The target is a Deinococcus transcriptional regulator with an XRE-family HTH domain.

Target sequence: MAKAKEVKTLEEWRAHRGLTVQAMADAAGLTRGAMGDYIKGRKEPGIRLAYRIAGALGVDVTQIANWRPESGGERGSASEDLAAASR

Starting minibinder: SRERLRRYYRRLRFFLYQLFREFVKAEELPDLEERLRRKRQALETFEEVFKQFRKFSREHGFASESKLREMEEVKEEGRREVRELEEKVRRQ

This is the structural model for those sequences.
């Protein structure tokens, strides 16, 4: 099917597919709020959920920048950084 | 440094995602013996990497216990699938 050459963040894939957050959440079996948390990097999914979210986007889990080692883009851990800073 | 630790965590996590993917994709193979070989290989490596991932996560506070438990369950399910496939290969 598709090659694993295109890498985008969750938000970029959502926009690319023309999905609302609600539609993406429905496809992954999540509430809209929970999906928003993953898109914004406030939560990290477990392995099964990561695969469901990738499936909802019609892509491979390896094509999701948020979960790659070298980029994730801009540190999808902004909420983790805030938690550290608030100590 | 914490950044170096987080980078290593992300590398282990990504590797586990790739191995899980390879295990699942092997189901597409029509030849049972090749399917078994590919699943065994992916699972064996997954087990090795997961040991490191679990130890590192617990030591440095990365993956939560619930995420580690989920990965343990995924590993055990994979072992059951391989055992079932081994039986199928023996019967063919």
């Amino acid at each position: 099917m598709a090659k694993a050459k295109e890498v985008k963040t969750l938000e970029e894939w959502r926009a690319h597919r023309g999905l609302t957050v609600q539609a993406m959440a429905d496809a992954a079996g999540l509430t809209r709020g929970a999906m928003g948390d993953y898109i914004k990097g406030r939560k990290e999914p477990g392995i099964r959920l990561a695969y469901r979210i990738a499936g909802a986007l019609g892509v491979d889990v390896t094509q999701i920048a948020n979960w790659r080692p070298e980029s994730g883009g801009e540190r999808g851990s902004a909420s983790e950084d805030l938690a550290a800073a608030s100590r | 440094s914490r950044e170096r630790l987080r980078r290593y965590y992300r590398r282990l996590r990504f590797f586990l995602y790739q191995l899980f993917r390879e295990f699942v994709k092997a189901e597409e193979l029509p030849d049972l013996e090749e399917r078994l070989r590919r699943k065994r290989q992916a699972l064996e490596t997954f087990e090795e990497v997961f040991k490191q991932f679990r130890k590192f996560s617990r030591e440095h506070g990365f993956a939560s216990e619930s995420k580690l438990r989920e990965m343990e369950e995924v590993k055990e399910e994979g072992r059951r699938e391989v055992r079932e496939l081994e039986e199928k290969v023996r019967r063919q």

All structures, and all verdicts on whether binding rises, falls or holds, are computed rather than measured.

With the starting binder as the template, what does F14I+F20Q in helix 1 do?

Result: Predicted affinity decreases sharply. In the template, Phe14 rests on the target's Thr62, Arg68 and Pro69, and Phe20 on its Ile47 and Tyr51. The design cannot be placed reliably, perhaps because both patches lose their aromatic cover.

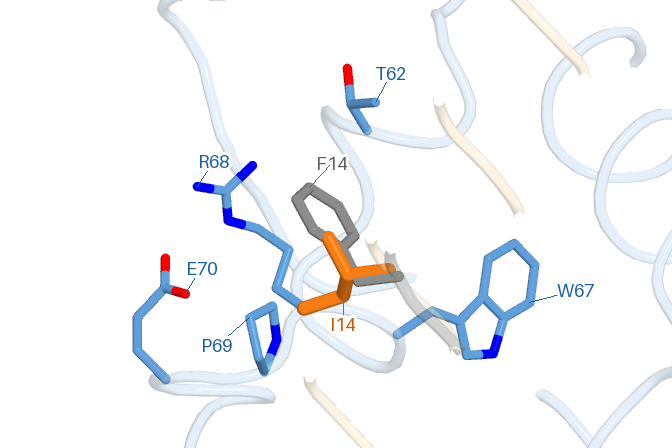
F14I on the template's pose, with the old side chain gray, the new one orange, and target residues including Thr62, Arg68 and Pro69 blue. Dashes in these pictures mark polar contacts in a single prediction; the text counts only contacts that most of the models share.

How does R6Q+R13K in helix 1 fare?

Result: It is expected to hurt greatly. Binder position 6 makes no lasting contact either way. Lys13 keeps arginine's salt bridge to target Glu44 but not its packing, suggesting that charge alone is insufficient.

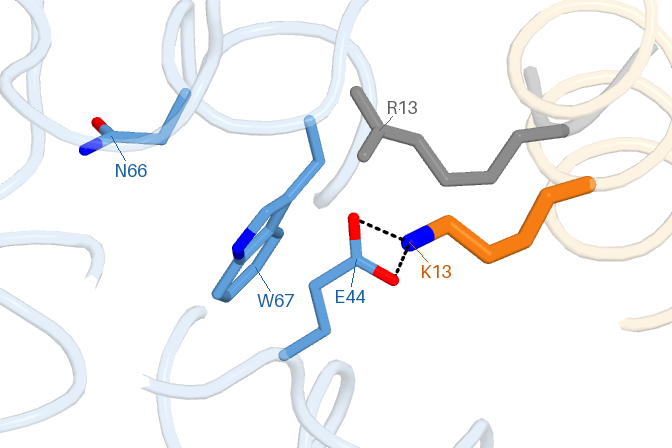
R13K near target Glu44, Asn66 and Trp67.

What follows from L16Q+Y17F in helix 1?

Result: The pair is predicted to weaken binding. The binder shifts, and its Gln16 gains a hydrogen bond to target Tyr51. Phe17, lacking the hydroxyl, loses tyrosine's contacts with target Ile47 and Trp67, which may outweigh that gain.

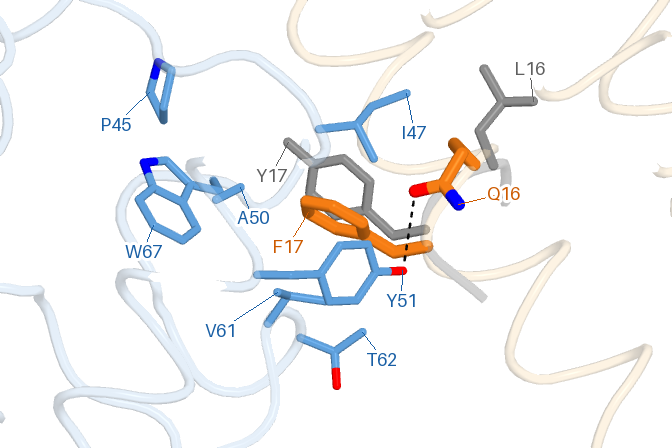
L16Q+Y17F among target Ile47, Tyr51, Val61 and Trp67.

Does F14Y+R21H in helix 1 change binding?

Result: Predicted affinity is about the same, and the template stays. Binder Tyr14 preserves the ring's packing and adds a hydrogen bond to target Arg68. His21 trades a salt bridge to target Asp60 for a hydrogen bond, so the effects may be small or offsetting.

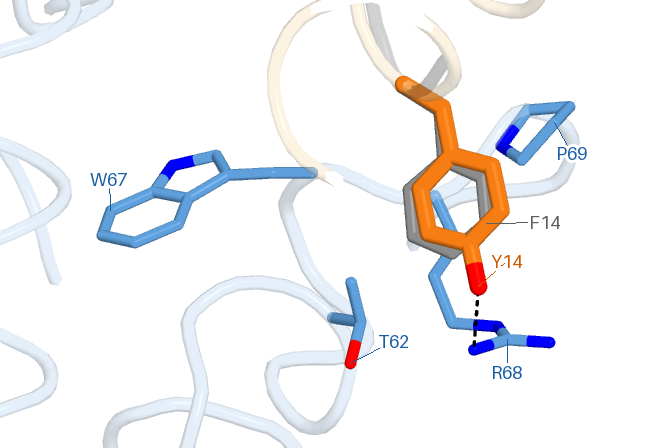
F14Y beside target Thr62, Arg68 and Pro69.

What about F46I+V74Q, in helices 2 and 3?

Result: A large decrease in affinity is predicted. The template's Phe46 only grazes target Ile47, while Val74 lies against target Arg48. Losing nonpolar support may matter, but no dependable pose emerges to show how.

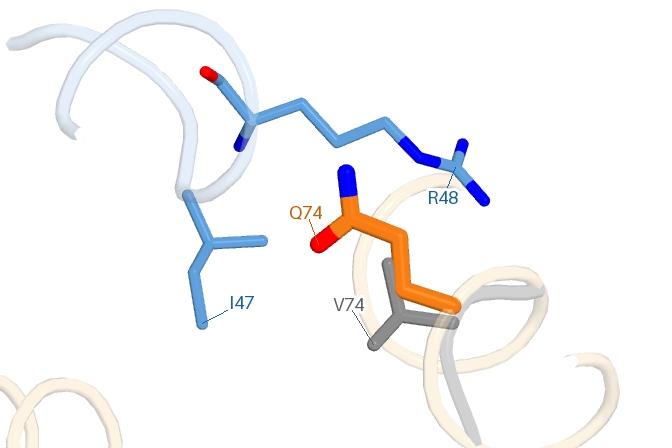
V74Q on the template's pose, near target Ile47 and Arg48.

How does Q18N+E77N, in helices 1 and 3, compare?

Result: It is predicted to weaken binding severely. Binder Gln18 and Glu77 merely brush target Thr62 and Arg48, respectively, and the design has no reliable placement. These contacts do not explain the loss.

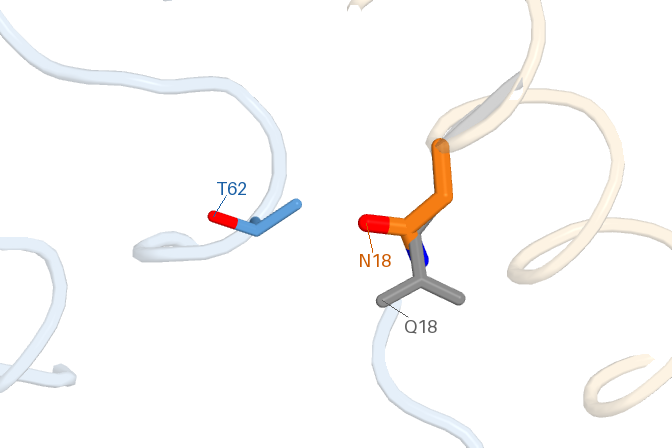
Q18N on the template's pose, beside target Thr62.

What does K67Y+E70Q do in helix 3?

Result: Predicted affinity decreases. Binder Tyr67 spreads beyond lysine's contact with target Glu44 onto Pro45 and Gly46. However, Gln70 loses glutamate's hydrogen bonds to the target backbone at Ile47 and Arg48. Such helix starts typically suit a carboxylate, which may explain the loss.

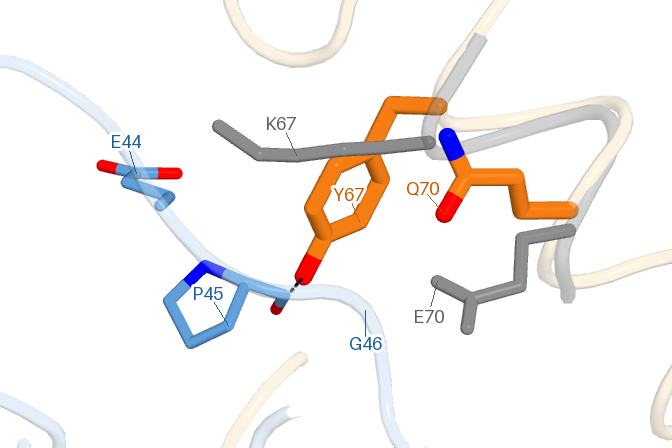
K67Y+E70Q with target Glu44, Pro45 and Gly46.

What happens with F20K+E70R, in helices 1 and 3?

Result: This is expected to hurt badly, and no trustworthy pose is found. Lysine replaces the ring covering target Ile47 and Tyr51, and arginine replaces the backbone-binding carboxylate. Either positive charge could be unwelcome near target Arg48.

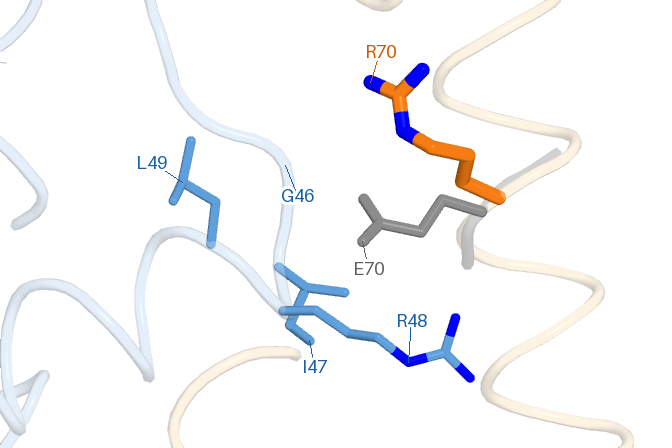
E70R on the template's pose, by target Gly46, Ile47 and Arg48.

How does Q52R+K67L, in helices 2 and 3, fare?

Result: Predicted affinity increases, and this design becomes the template. Binder position 52 has no stable contact before or after. Leu67 still touches target Glu44, without lysine's backbone hydrogen bond. Elsewhere, binder Arg10 gains bonds to the target backbone at Asn66 and Arg68, and binder Phe46 settles against target Ile47, so the benefit may be indirect.

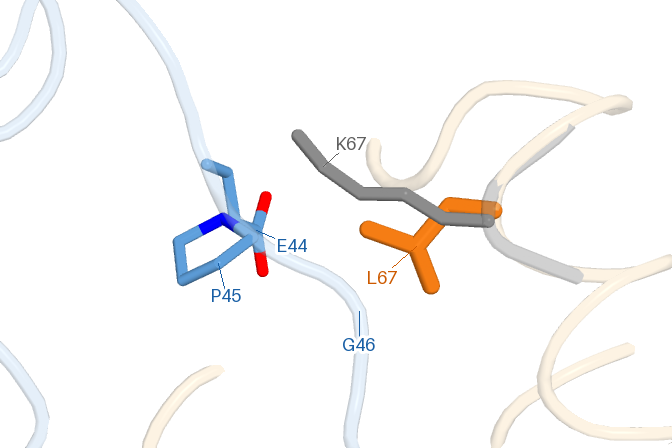
K67L beside target Glu44, Pro45 and Gly46.

What is the effect of R10F+F14E in helix 1?

Result: Predicted affinity decreases steeply. In a shifted pose, binder Phe10 lies along target Trp67, Arg68 and Pro69 but cannot reproduce arginine's hydrogen bonds. Glu14 forms a salt bridge with target Arg68, apparently too little compensation for the lost bonds and ring packing.

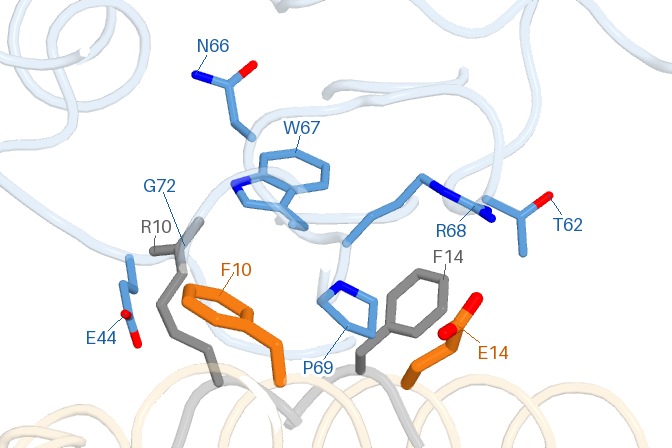
R10F+F14E near target Thr62, Trp67, Arg68 and Pro69.

What about R21Q+E48K, in helices 1 and 2?

Result: The pair is predicted to strengthen binding and joins the template. Binder Arg21 pairs with target Asp60 but sits near the target's positive Lys5. Neutral Gln21 plausibly relieves that repulsion and, as the pose adjusts, hydrogen-bonds to the backbone of target Val61. Binder position 48 makes no persistent contact either way.

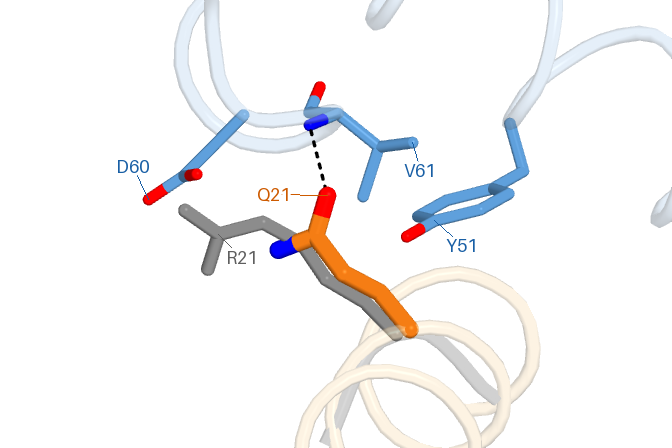
R21Q among target Tyr51, Asp60 and Val61.

How does F20V+E70Y, in helices 1 and 3, compare?

Result: Much weaker binding is predicted, with no credible pose. Valine probably cannot span target Ile47, Arg48 and Tyr51 as binder Phe20 does. Tyrosine removes a carboxylate that now also forms a salt bridge with target Arg48.

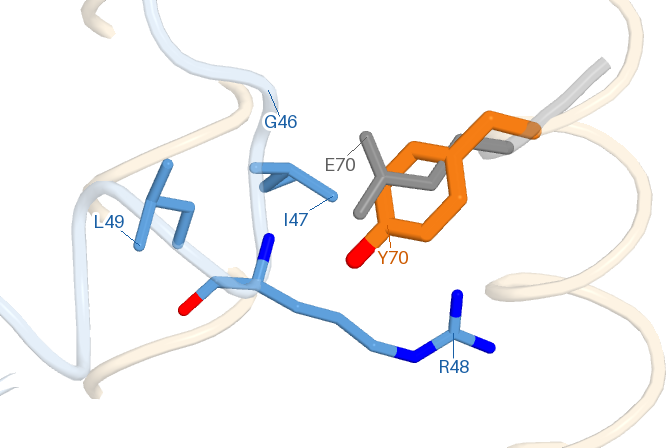
E70Y on the template's pose, near target Gly46, Ile47 and Arg48.

What does L16V+V24A in helix 1 do?

Result: It is expected to hurt substantially. Binder Val16 engages target Ile47 more than leucine does, but Ala24 loses valine's contact with target Tyr51. The binder also shifts, costing its Arg10 hydrogen bonds to the target backbone; both losses may contribute.

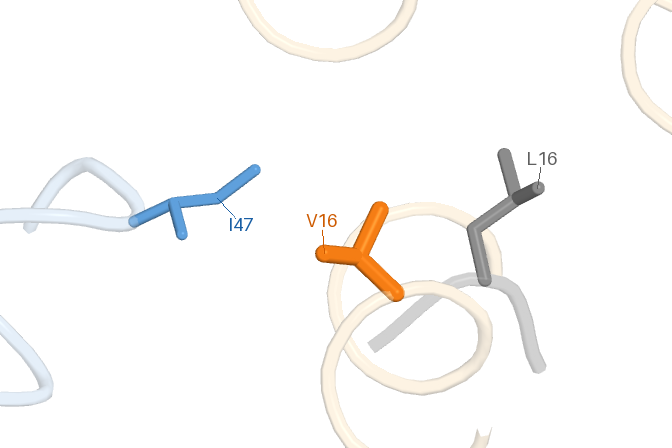
L16V beside target Ile47.

What follows from L16W+K25R in helix 1?

Result: Predicted affinity decreases greatly. Binder Trp16 presses on target Ile47, while Arg25 keeps the salt bridge to target Asp60 but approaches target Lys5. Bulk or repulsion may drive the accompanying shift, which separates binder Phe20 from target Arg48.

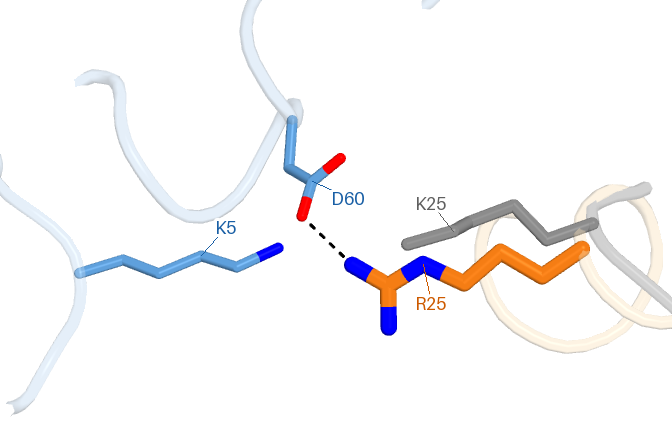
K25R with target Lys5 and Asp60.

Does F14W+E70D, in helices 1 and 3, change binding?

Result: It is predicted to weaken binding sharply. Binder Trp14 loses phenylalanine's contact with target Thr62. Asp70 retains the salt bridge to target Arg48 but not the bond to its backbone, suggesting that the shorter acid lacks reach.

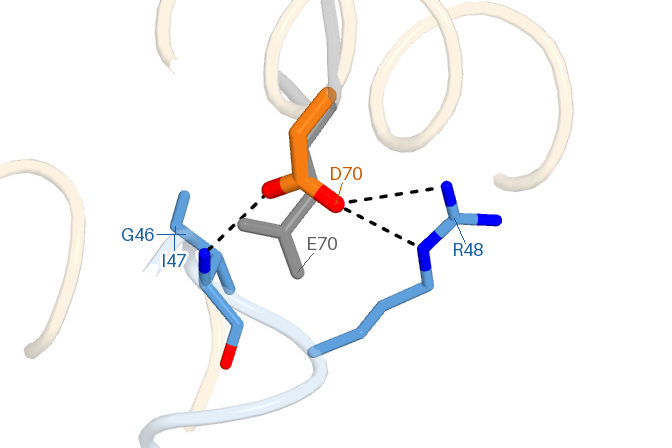
E70D beside target Gly46, Ile47 and Arg48.

What happens with R13Y+F14Y in helix 1?

Result: Predicted affinity falls far below the template's, and the pose is uncertain. Because F14Y is tolerated alongside R21H on an earlier template, suspicion falls on removing binder Arg13's salt bridge to target Glu44, though neither mutation is isolated.

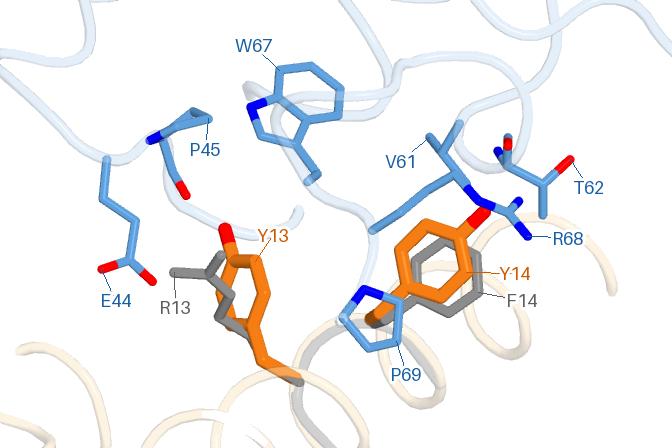
R13Y+F14Y on the template's pose, near target Glu44, Thr62 and Arg68.

How does E3K+E77Q, in helices 1 and 3, fare?

Result: Little change in affinity is expected, so the template stays. Binder position 3 has no lasting contact. Gln77 replaces a salt bridge to target Arg48 with a hydrogen bond, which seems sufficient here.

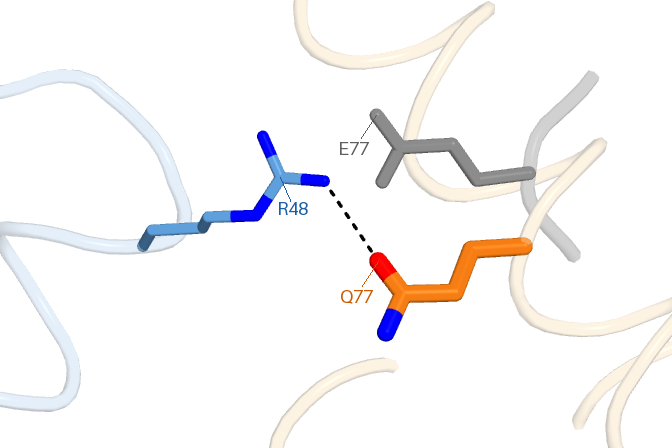
E77Q beside target Arg48.

What is the effect of F15N+E59R, in helices 1 and 2?

Result: Predicted affinity holds roughly level, and neither mutation is kept. Neither position engages the target steadily, before or after. A new salt bridge from binder Arg7 to the target's Glu70 brings no evident benefit.

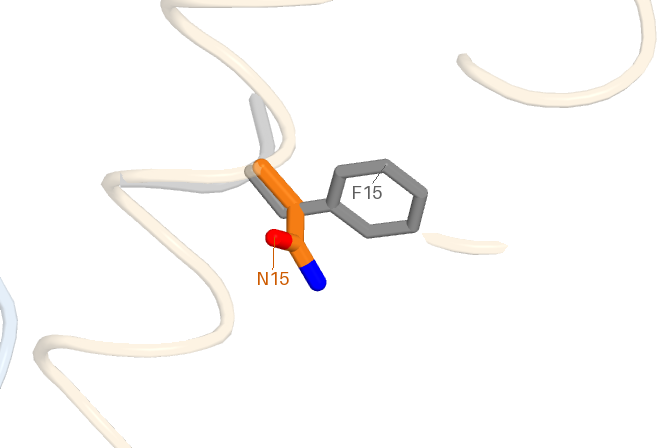
F15N, with no target residue close enough to draw.

What does R10K+E70D, in helices 1 and 3, do?

Result: The pair is expected to hurt. Binder Lys10 still touches target Pro69 but loses arginine's bonds to the target backbone at Asn66, Arg68 and Ser71. Asp70 again misses the backbone of target Arg48. Both charges are preserved, so side-chain geometry probably matters.

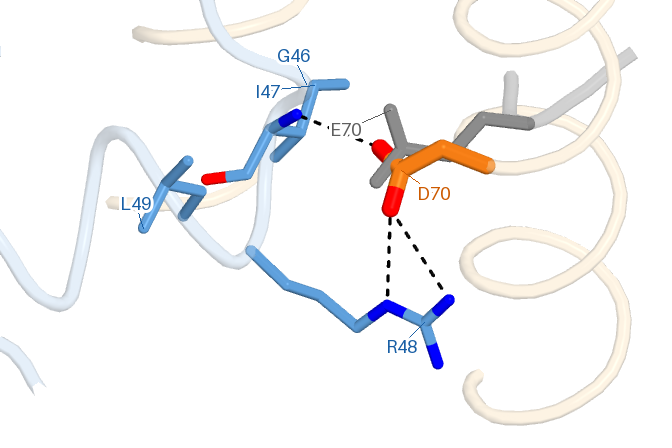
E70D near target Gly46, Ile47, Arg48 and Leu49.

The best design carries R21Q+E48K+Q52R+K67L and is predicted to bind far more strongly than the start: SRERLRRYYRRLRFFLYQLFQEFVKAEELPDLEERLRRKRQALETFEKVFKRFRKFSREHGFASESLLREMEEVKEEGRREVRELEEKVRRQ

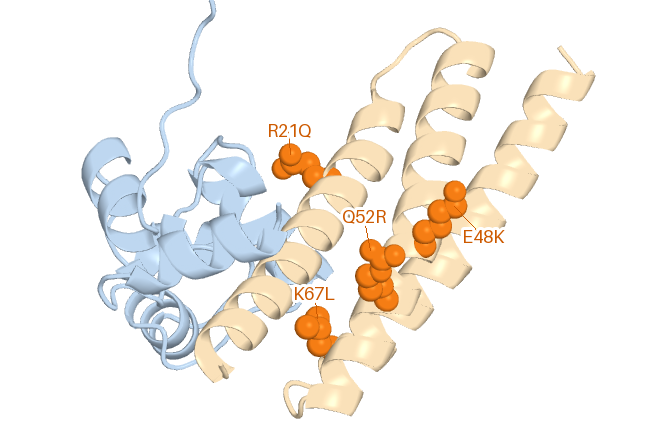
The final complex, with the target pale blue, the binder pale orange and the mutated side chains as orange spheres.

The predictions favor a binder whose helix 1 lays nonpolar side chains across the target: Phe14 on target Thr62, Arg68 and Pro69, Tyr17 and Phe20 around target Ile47, and Val24 on target Tyr51. The preferred polar residues on that helix are Arg10 for the target backbone, Arg13 for target Glu44, and neutral Gln21 near target Asp60 and Val61. On helix 3, they favor Leu67 and a full-length Glu70 that reaches both the backbone and the charge of target Arg48.

Because the mutations come in pairs, these individual preferences are inferences. They argue against removing the binder's aromatic rings at 14 and 20, substituting lysine at 10 or 13, crowding target Lys5 with positive charge, and shortening, neutralizing or reversing the charge of binder Glu70.